Substitution trials on a minibinder against ArsD

The target is ArsD, the arsenical resistance operon trans-acting repressor, from Actinomycetota: MRDAADHTSTRSHVDLLVVDKPGVSSGCACSATDPALPRFAGDLEWLRWQGVTVRRIDPRVTGKELGGDADATAAVATHGYESLPIILVDGRVRHVGAYPDRATLTAIVAAAKDGTTGPDEE

The starting design is an 85-residue minibinder: QSKEEKALILLPAIDGMLEEIAKNAKSEKDKKRATKKQYKPPFKRIKELGLSKKLLYKVLDKYAEYFKDYRDEIIEVIDAYFAAQ

Co-folded model of the target and the binder:
Amino acid sequence: MRDAADHTSTRSHVDLLVVDKPGVSSGCACSATDPALPRFAGDLEWLRWQGVTVRRIDPRVTGKELGGDADATAAVATHGYESLPIILVDGRVRHVGAYPDRATLTAIVAAAKDGTTGPDEE
Amino acid sequence: QSKEEKALILLPAIDGMLEEIAKNAKSEKDKKRATKKQYKPPFKRIKELGLSKKLLYKVLDKYAEYFKDYRDEIIEVIDAYFAAQ
Repeated sequence: MRDAADHTSTRSHVDLLVVDKPGVSSGCACSATDPALPRFAGDLEWLRWQGVTVRRIDPRVTGKELGGDADATAAVATHGYESLPIILVDGRVRHVGAYPDRATLTAIVAAAKDGTTGPDEE
Repeated sequence: QSKEEKALILLPAIDGMLEEIAKNAKSEKDKKRATKKQYKPPFKRIKELGLSKKLLYKVLDKYAEYFKDYRDEIIEVIDAYFAAQ
């Protein structure tokens, strides 16, 4: 009798959305001396290897309508276009204003996998 | 997206993988074992991105300061892929 509780769905899947500063994900690699940008892209790639769904929206490509993404649009409306990049986890803003390092990014993902809004929600 | 730009996604991802393995490994033997268990994602990406061995070494050297902590381990991953070709 192993099927009595089918709410065994866990929050193992994490959806990470980065709303980039314009031009960063679509062609900003011409600034190859910027140490933060190559590492951030690689950190996202490594998260993909760990099963995280990673999406990026580059406003240079999408325009300010952000491809019609409701969570991205609400986040920019709240924080302002000048606060990019904005990082959302499962639709909620978790980081703004800068590209986080690997430790910060890992912590954001870990909090989401635990099914929490994070202890630093405030 | 240039081949160099593609390498600058792959190599930091391998660096991050190796850093996490190193944090959790109890010995060099454990590190090597754990690294081999995770070869599939970087191998798949080298193939998908069409990256050559020479290009990967060139980019690794161009950005040597970024990769200094795990340079030898990164080279081992790259060499393992191309040896299997």

The site is a largely helical surface of the target, including P38, R39, A41, G42, E45, W46, W49 and R102, bordered by loop residues such as A32 and P35. The binder lays its first helix across this surface, with further contacts from its second helix and a later loop. All structures and binding outcomes here are computed predictions, not measurements. Each trial alters the working design, meaning the best one so far, and is compared with it.

Trial 1 makes E4→M near the start of the binder's first helix, and the predicted effect is positive. Neither glutamate nor methionine holds a steady contact with the target, and elsewhere binder I9 stops packing against target E45, so the contacts do not explain the gain. M4 enters the working design.

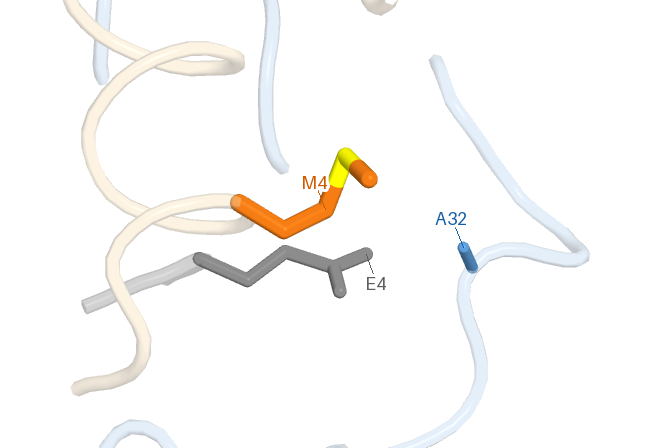
E4→M near target A32, with the old side chain in gray, the new one in orange and target residues in blue. Throughout, dashed lines are the polar contacts of just the one model drawn; a bond that most other predictions lack is treated as absent in the text.

Trial 2, D15→Q in the first helix, is predicted to bind more weakly. The aspartate forms a salt bridge with target R102, whereas the uncharged glutamine finds no lasting partner. A hydrogen bond from the backbone of binder P12 to R102 also disappears, which suggests that D15 helps hold the arginine in position. D15 stays.

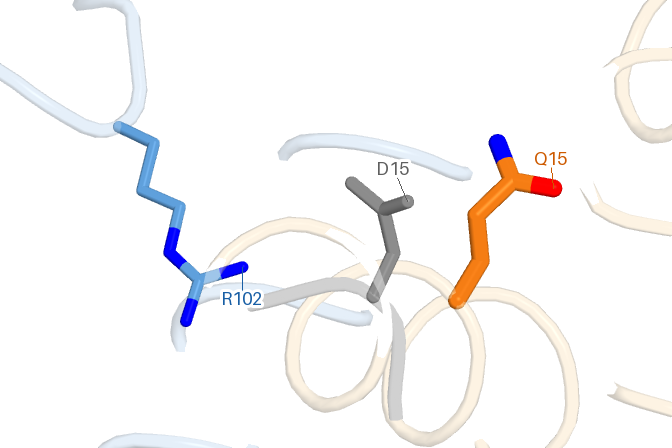
D15→Q beside target R102.

Trial 3 combines L10→F and E20→T, both in the first helix, and is expected to be a much weaker binder. In the working design L10 lies against target W49 and E20 against target W46. The variant has no reliable placement on the target, so its contacts cannot be read. A bulkier ring at 10 or a β-branched residue that suits helices poorly at 20 could be responsible, and both are dropped.

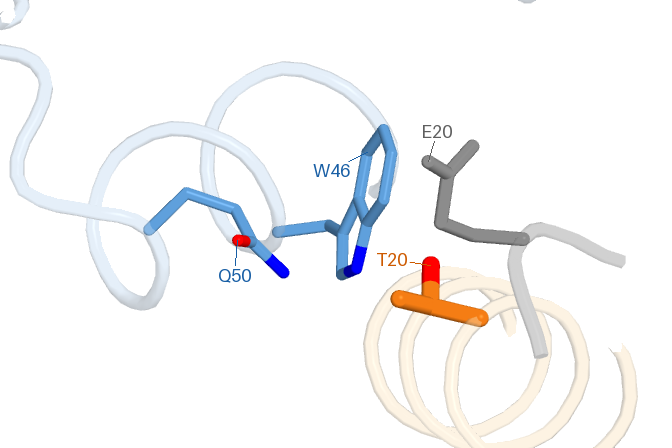
E20→T, one of the two substitutions, with target W46 and Q50.

In trial 4, L10→K alone is predicted to be strongly deleterious. Leucine offers the ring of target W49 a compact, nonpolar surface, while with the flexible, charged lysine the bound arrangement becomes uncertain. Lysine can favor aromatic rings and acidic neighbors, but here it appears to be no substitute for leucine's packing.

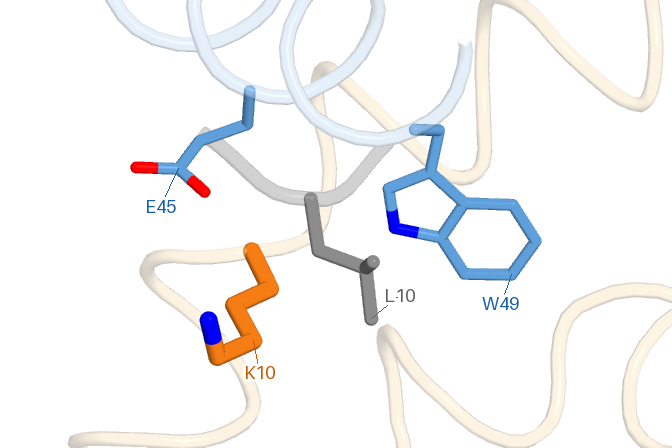
L10→K with target E45 and W49.

Trial 5 tries L10→Y, which is expected to hurt badly. An aromatic side chain might in principle stack on target W49, yet the leucine contact gives way to a complex that cannot be modelled with confidence. Taken with the lysine result, this suggests that leucine's particular size and shape matter, and L10 is kept.

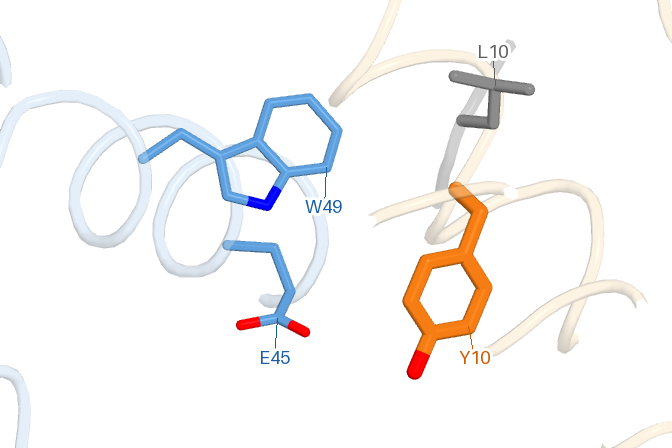
L10→Y with target E45 and W49.

Trial 6 pairs D15→P with E19→Q, and the predicted effect is strongly negative. The original acids sit one turn apart on the first helix, and each forms a salt bridge with target R102. The variant removes both charges and has no dependable binding position. Proline in mid-helix may also distort the backbone, so the loss cannot be pinned on either substitution, and neither is retained.

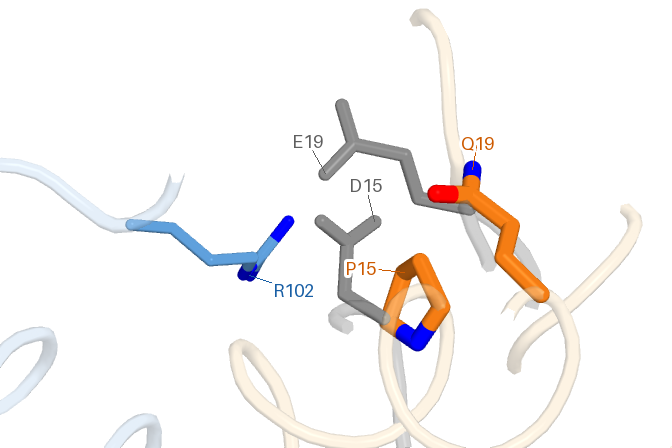
D15→P and E19→Q near target R102, with the variant laid onto the earlier design's pose.

With E19→R, trial 7 is predicted to bind far more weakly. The salt bridge to target R102 is replaced by two positive charges close together, and their repulsion is the likely cause. Binder I9 regains its packing against target E45, but that does not make up the difference. E19 remains.

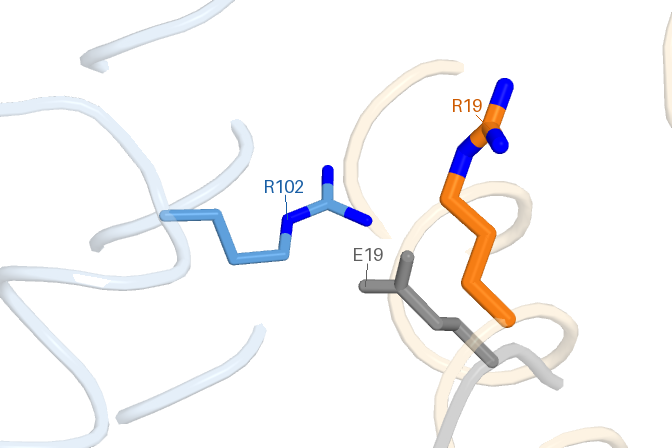
E19→R beside target R102.

Trial 8 moves to the second helix with P42→W, which is predicted to be highly deleterious. Binder P42 rests against target W49, as does its neighbor P41. With tryptophan there, no convincing complex emerges. The small, rigid proline probably provides a fit or a local backbone shape that the large indole cannot reproduce.

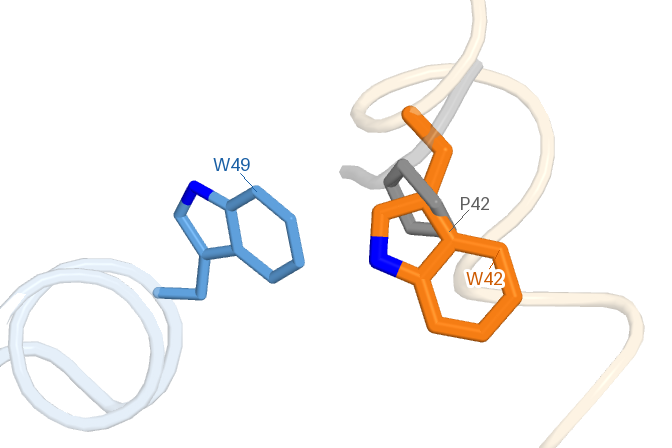
P42→W with target W49.

Trial 9 introduces L8→N and E19→N in the first helix, giving what is expected to be a far weaker binder. Beforehand, L8 packs against target P38 and E19 pairs with target R102; afterward, the binder's position is unresolved. Short, polar asparagine supplies neither a hydrophobic surface nor a negative charge. Either loss could matter, and the pair is discarded.

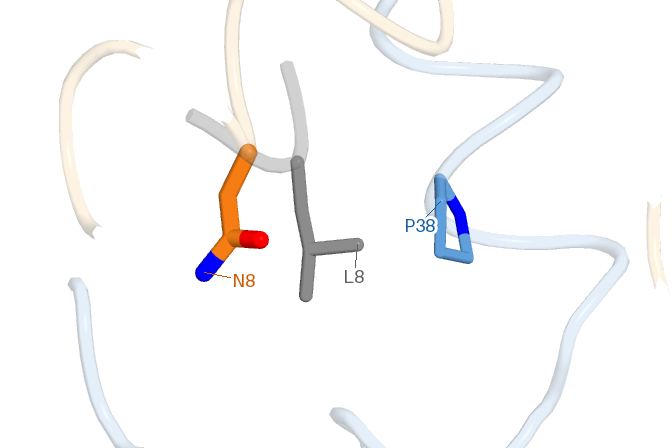
L8→N, one of the two substitutions, with target P38.

Trial 10 makes P42→L and R45→N in the second helix, and together they are expected to hurt severely. Binder P42 touches target W49, while binder R45 lies along target E45 and W49 and forms a salt bridge with that glutamate. The variant cannot be placed reliably. Asparagine lacks arginine's reach and charge, and leucine lacks proline's ring, but their effects are not separable here. Both original residues stay.

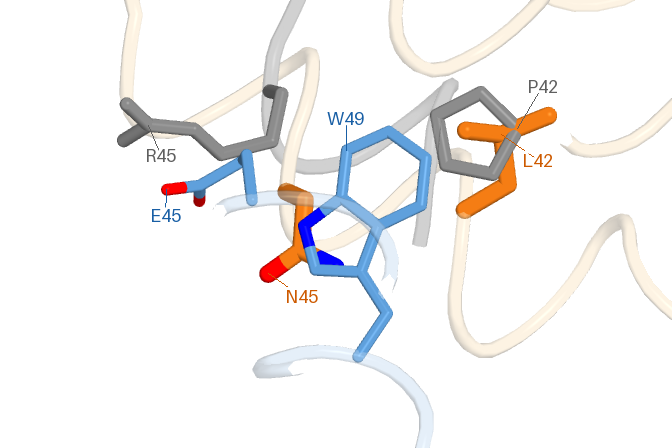
P42→L and R45→N with target E45 and W49.

Trial 11, Y66→N in a binder loop, is predicted to be neutral. The tyrosine packs against target P35 and R39, whereas the smaller asparagine only grazes R39. Giving up that packing at little apparent cost suggests that the aromatic ring is dispensable. With no clear gain, the working design keeps Y66.

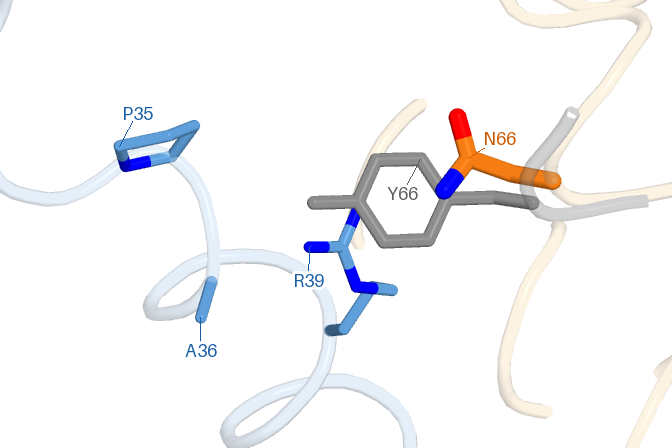
Y66→N with target P35, A36 and R39.

For Y66→K in trial 12, the predicted effect is strongly negative. The tyrosine's contacts with target P35 and R39 give way to an uncertain binding arrangement. Since asparagine is tolerated, loss of the ring is an unlikely explanation. More plausibly, lysine brings a positive charge too close to R39. It is not adopted.

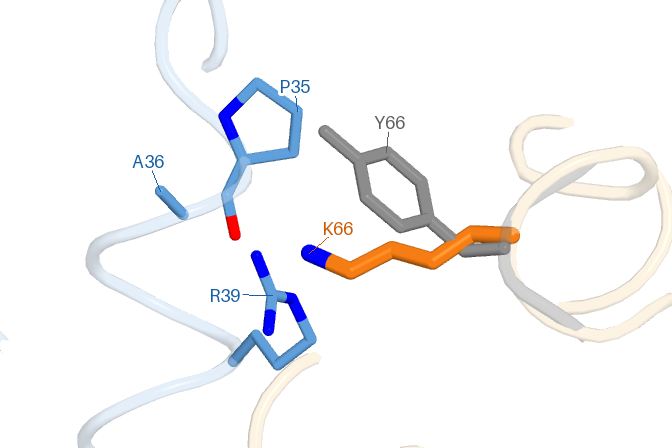
Y66→K near target P35, A36 and R39, with the variant laid onto the earlier design's pose.

Trial 13 makes P42→D and is predicted to bind much more weakly. A small carboxylate replaces the nonpolar ring that lies against target W49, and the binder no longer settles in a credible position. Both a large aromatic and a small acid now fare poorly here, so excess bulk cannot be the whole story. Proline's own shape and rigidity seem to count.

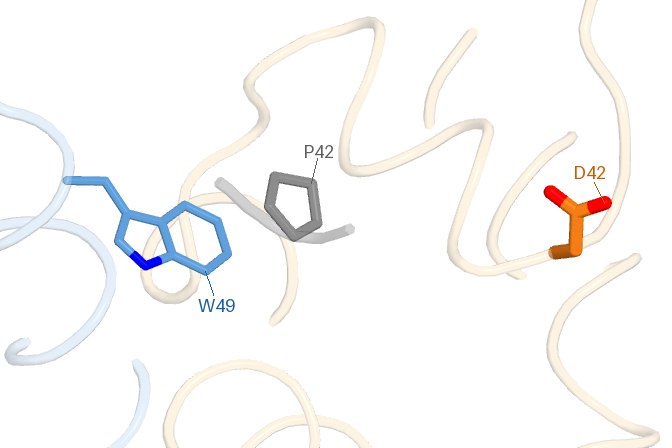
P42→D near target W49, with the variant laid onto the earlier design's pose.

Trial 14 combines E20→N in the first helix with Y66→D in the loop, and is expected to be a stronger binder. N20 packs against target W46, as the glutamate does before it. D66 trades the tyrosine's packing on target P35 and R39 for a salt bridge with R39. A favorable charge pair would fit the asparagine and lysine results at 66, but neither substitution is tried alone, so the gain belongs to the pair. Both join the working design.

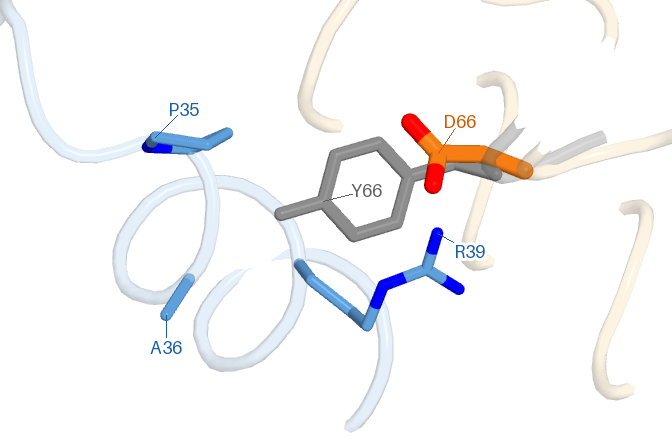
Y66→D, one of the two substitutions, with target P35, A36 and R39.

In trial 15, A13→L is predicted to be severely deleterious. This first-helix alanine sits at the center of the interface, nestled among target G42, E45, W46 and W49. The leucine variant yields no trustworthy complex. The space over the glycine probably fits a methyl group and little more, so a larger side chain would push the helices apart. A13 is kept.

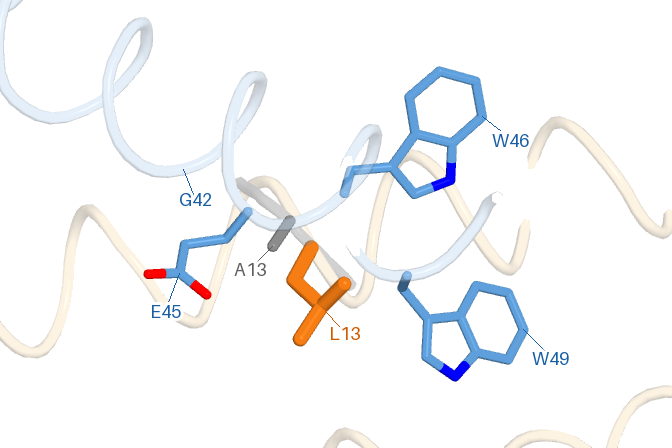
A13→L with target G42, E45, W46 and W49.

Trial 16 makes G16→Q one turn further along, and it is expected to hurt. Glycine only brushes target W46 and R102, while glutamine packs against target D43, W46 and R102 and forms a hydrogen bond to target T106. The added contacts do not account for the poorer result, though crowding or the cost of burying a polar group might. G16 stays.

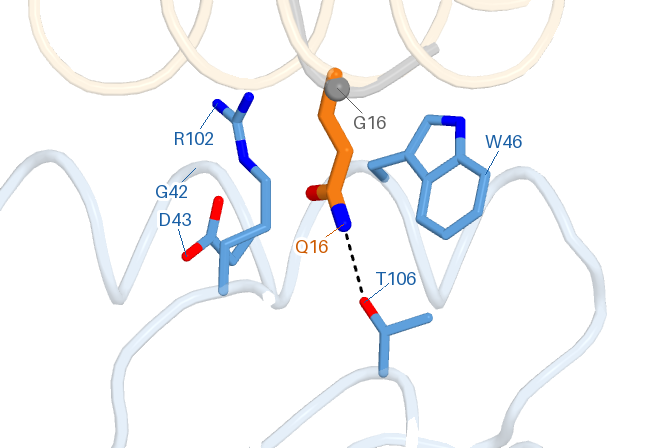
G16→Q with target G42, D43, W46, R102 and T106.

Trial 17, L10→Q, is predicted to bind far more weakly. Glutamine is uncharged and close to leucine in size, but with it in place of the side chain that meets target W49, the binder's placement is again in doubt. Charged, aromatic and neutral polar replacements all fare poorly, which points to a need for compact aliphatic packing. The leucine remains.

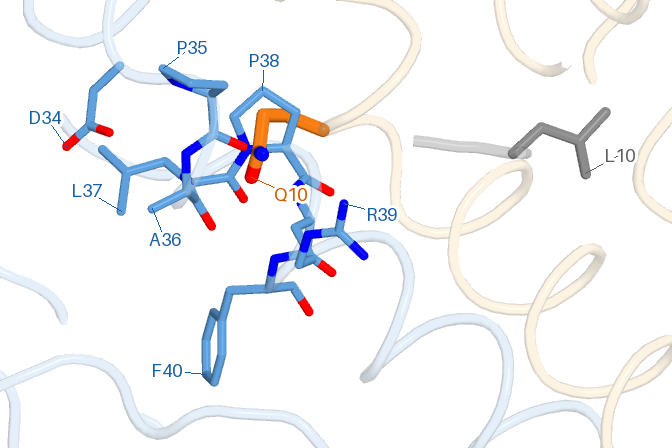
L10→Q with target residues D34 through F40, the variant laid onto the earlier design's pose.

Trial 18 makes Q1→I at the binder's N-terminus, and the predicted effect is negative. Neither side chain keeps a steady contact with the target, so the interface offers no explanation. Q1 is retained.

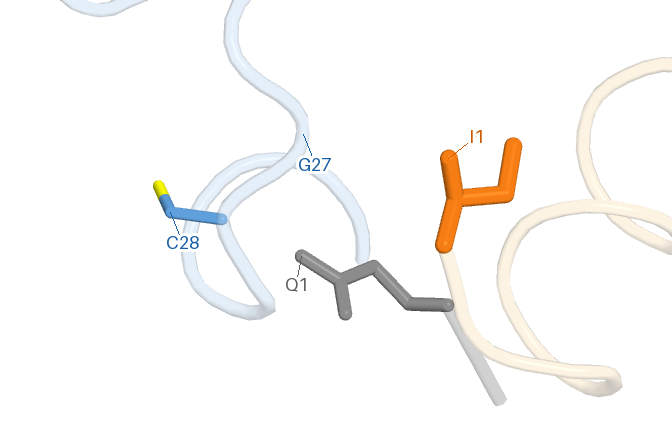
Q1→I with target G27 and C28.

Trial 19, P12→F in the first helix, is predicted to be beneficial. In the working design the proline packs against target R39 and its backbone forms a hydrogen bond to target R102. Phenylalanine keeps both and extends the packing to target P35 and P38. Elsewhere, binder D66 gains contact with P35, while binder R45 loses its packing on target E45 and W49 but keeps its salt bridge. Aromatic rings pair well with prolines, which may explain the gain, and removing a proline may also ease the helix. F12 is carried forward.

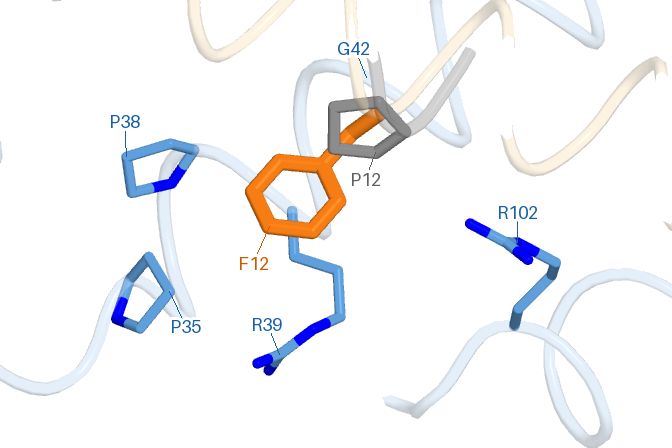
P12→F with target P35, P38, R39, G42 and R102.

The best design overall carries E4→M, P12→F, E20→N and Y66→D. It has a confidently modelled interface and is predicted to bind much more tightly than the starting design.

Its sequence is: QSKMEKALILLFAIDGMLENIAKNAKSEKDKKRATKKQYKPPFKRIKELGLSKKLLYKVLDKYAEDFKDYRDEIIEVIDAYFAAQ

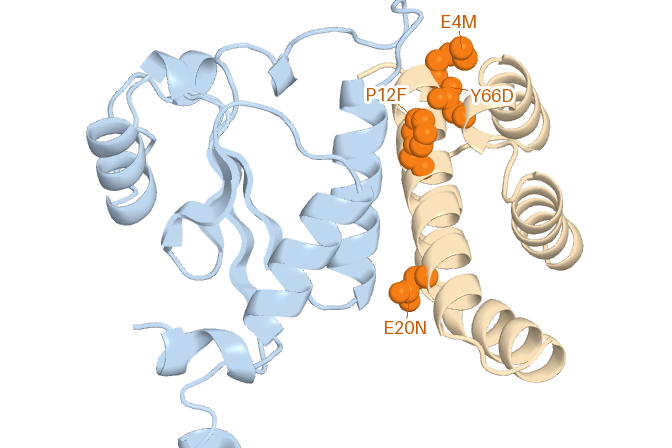
The whole final complex, with the target in pale blue, the binder in pale orange and side chains that differ from the start as orange spheres.

The predictions favor a binder that fits closely around target W46 and W49. Binder L10, I14, M17, P41 and P42 make a nonpolar surface for W49, with M17 and N20 against W46 and a small alanine at 13 over target G42. Leucine at 10 and proline at 42 are preferred to every replacement tried, and glycine at 16 is preferred to glutamine despite making less contact. Toward target P35, P38 and R39, the predictions favor an aromatic ring at binder position 12, with L8 and I9 also covering P38.

Around this core, the favored design matches the target's charges: D15 and E19 face target R102, D66 faces target R39, and binder R45 faces target E45. The evidence is most direct for 15 and 19, since D66 arrives together with N20 and R45 is changed only alongside P42. Methionine at 4 is also favored, for no reason visible in the contacts. The things to avoid, by these predictions, are positive charge at 19 or 66, loss of the acids beside R102, added bulk at 13 or 16, and polar or aromatic replacements for the leucine and proline that meet W49 from positions 10 and 42.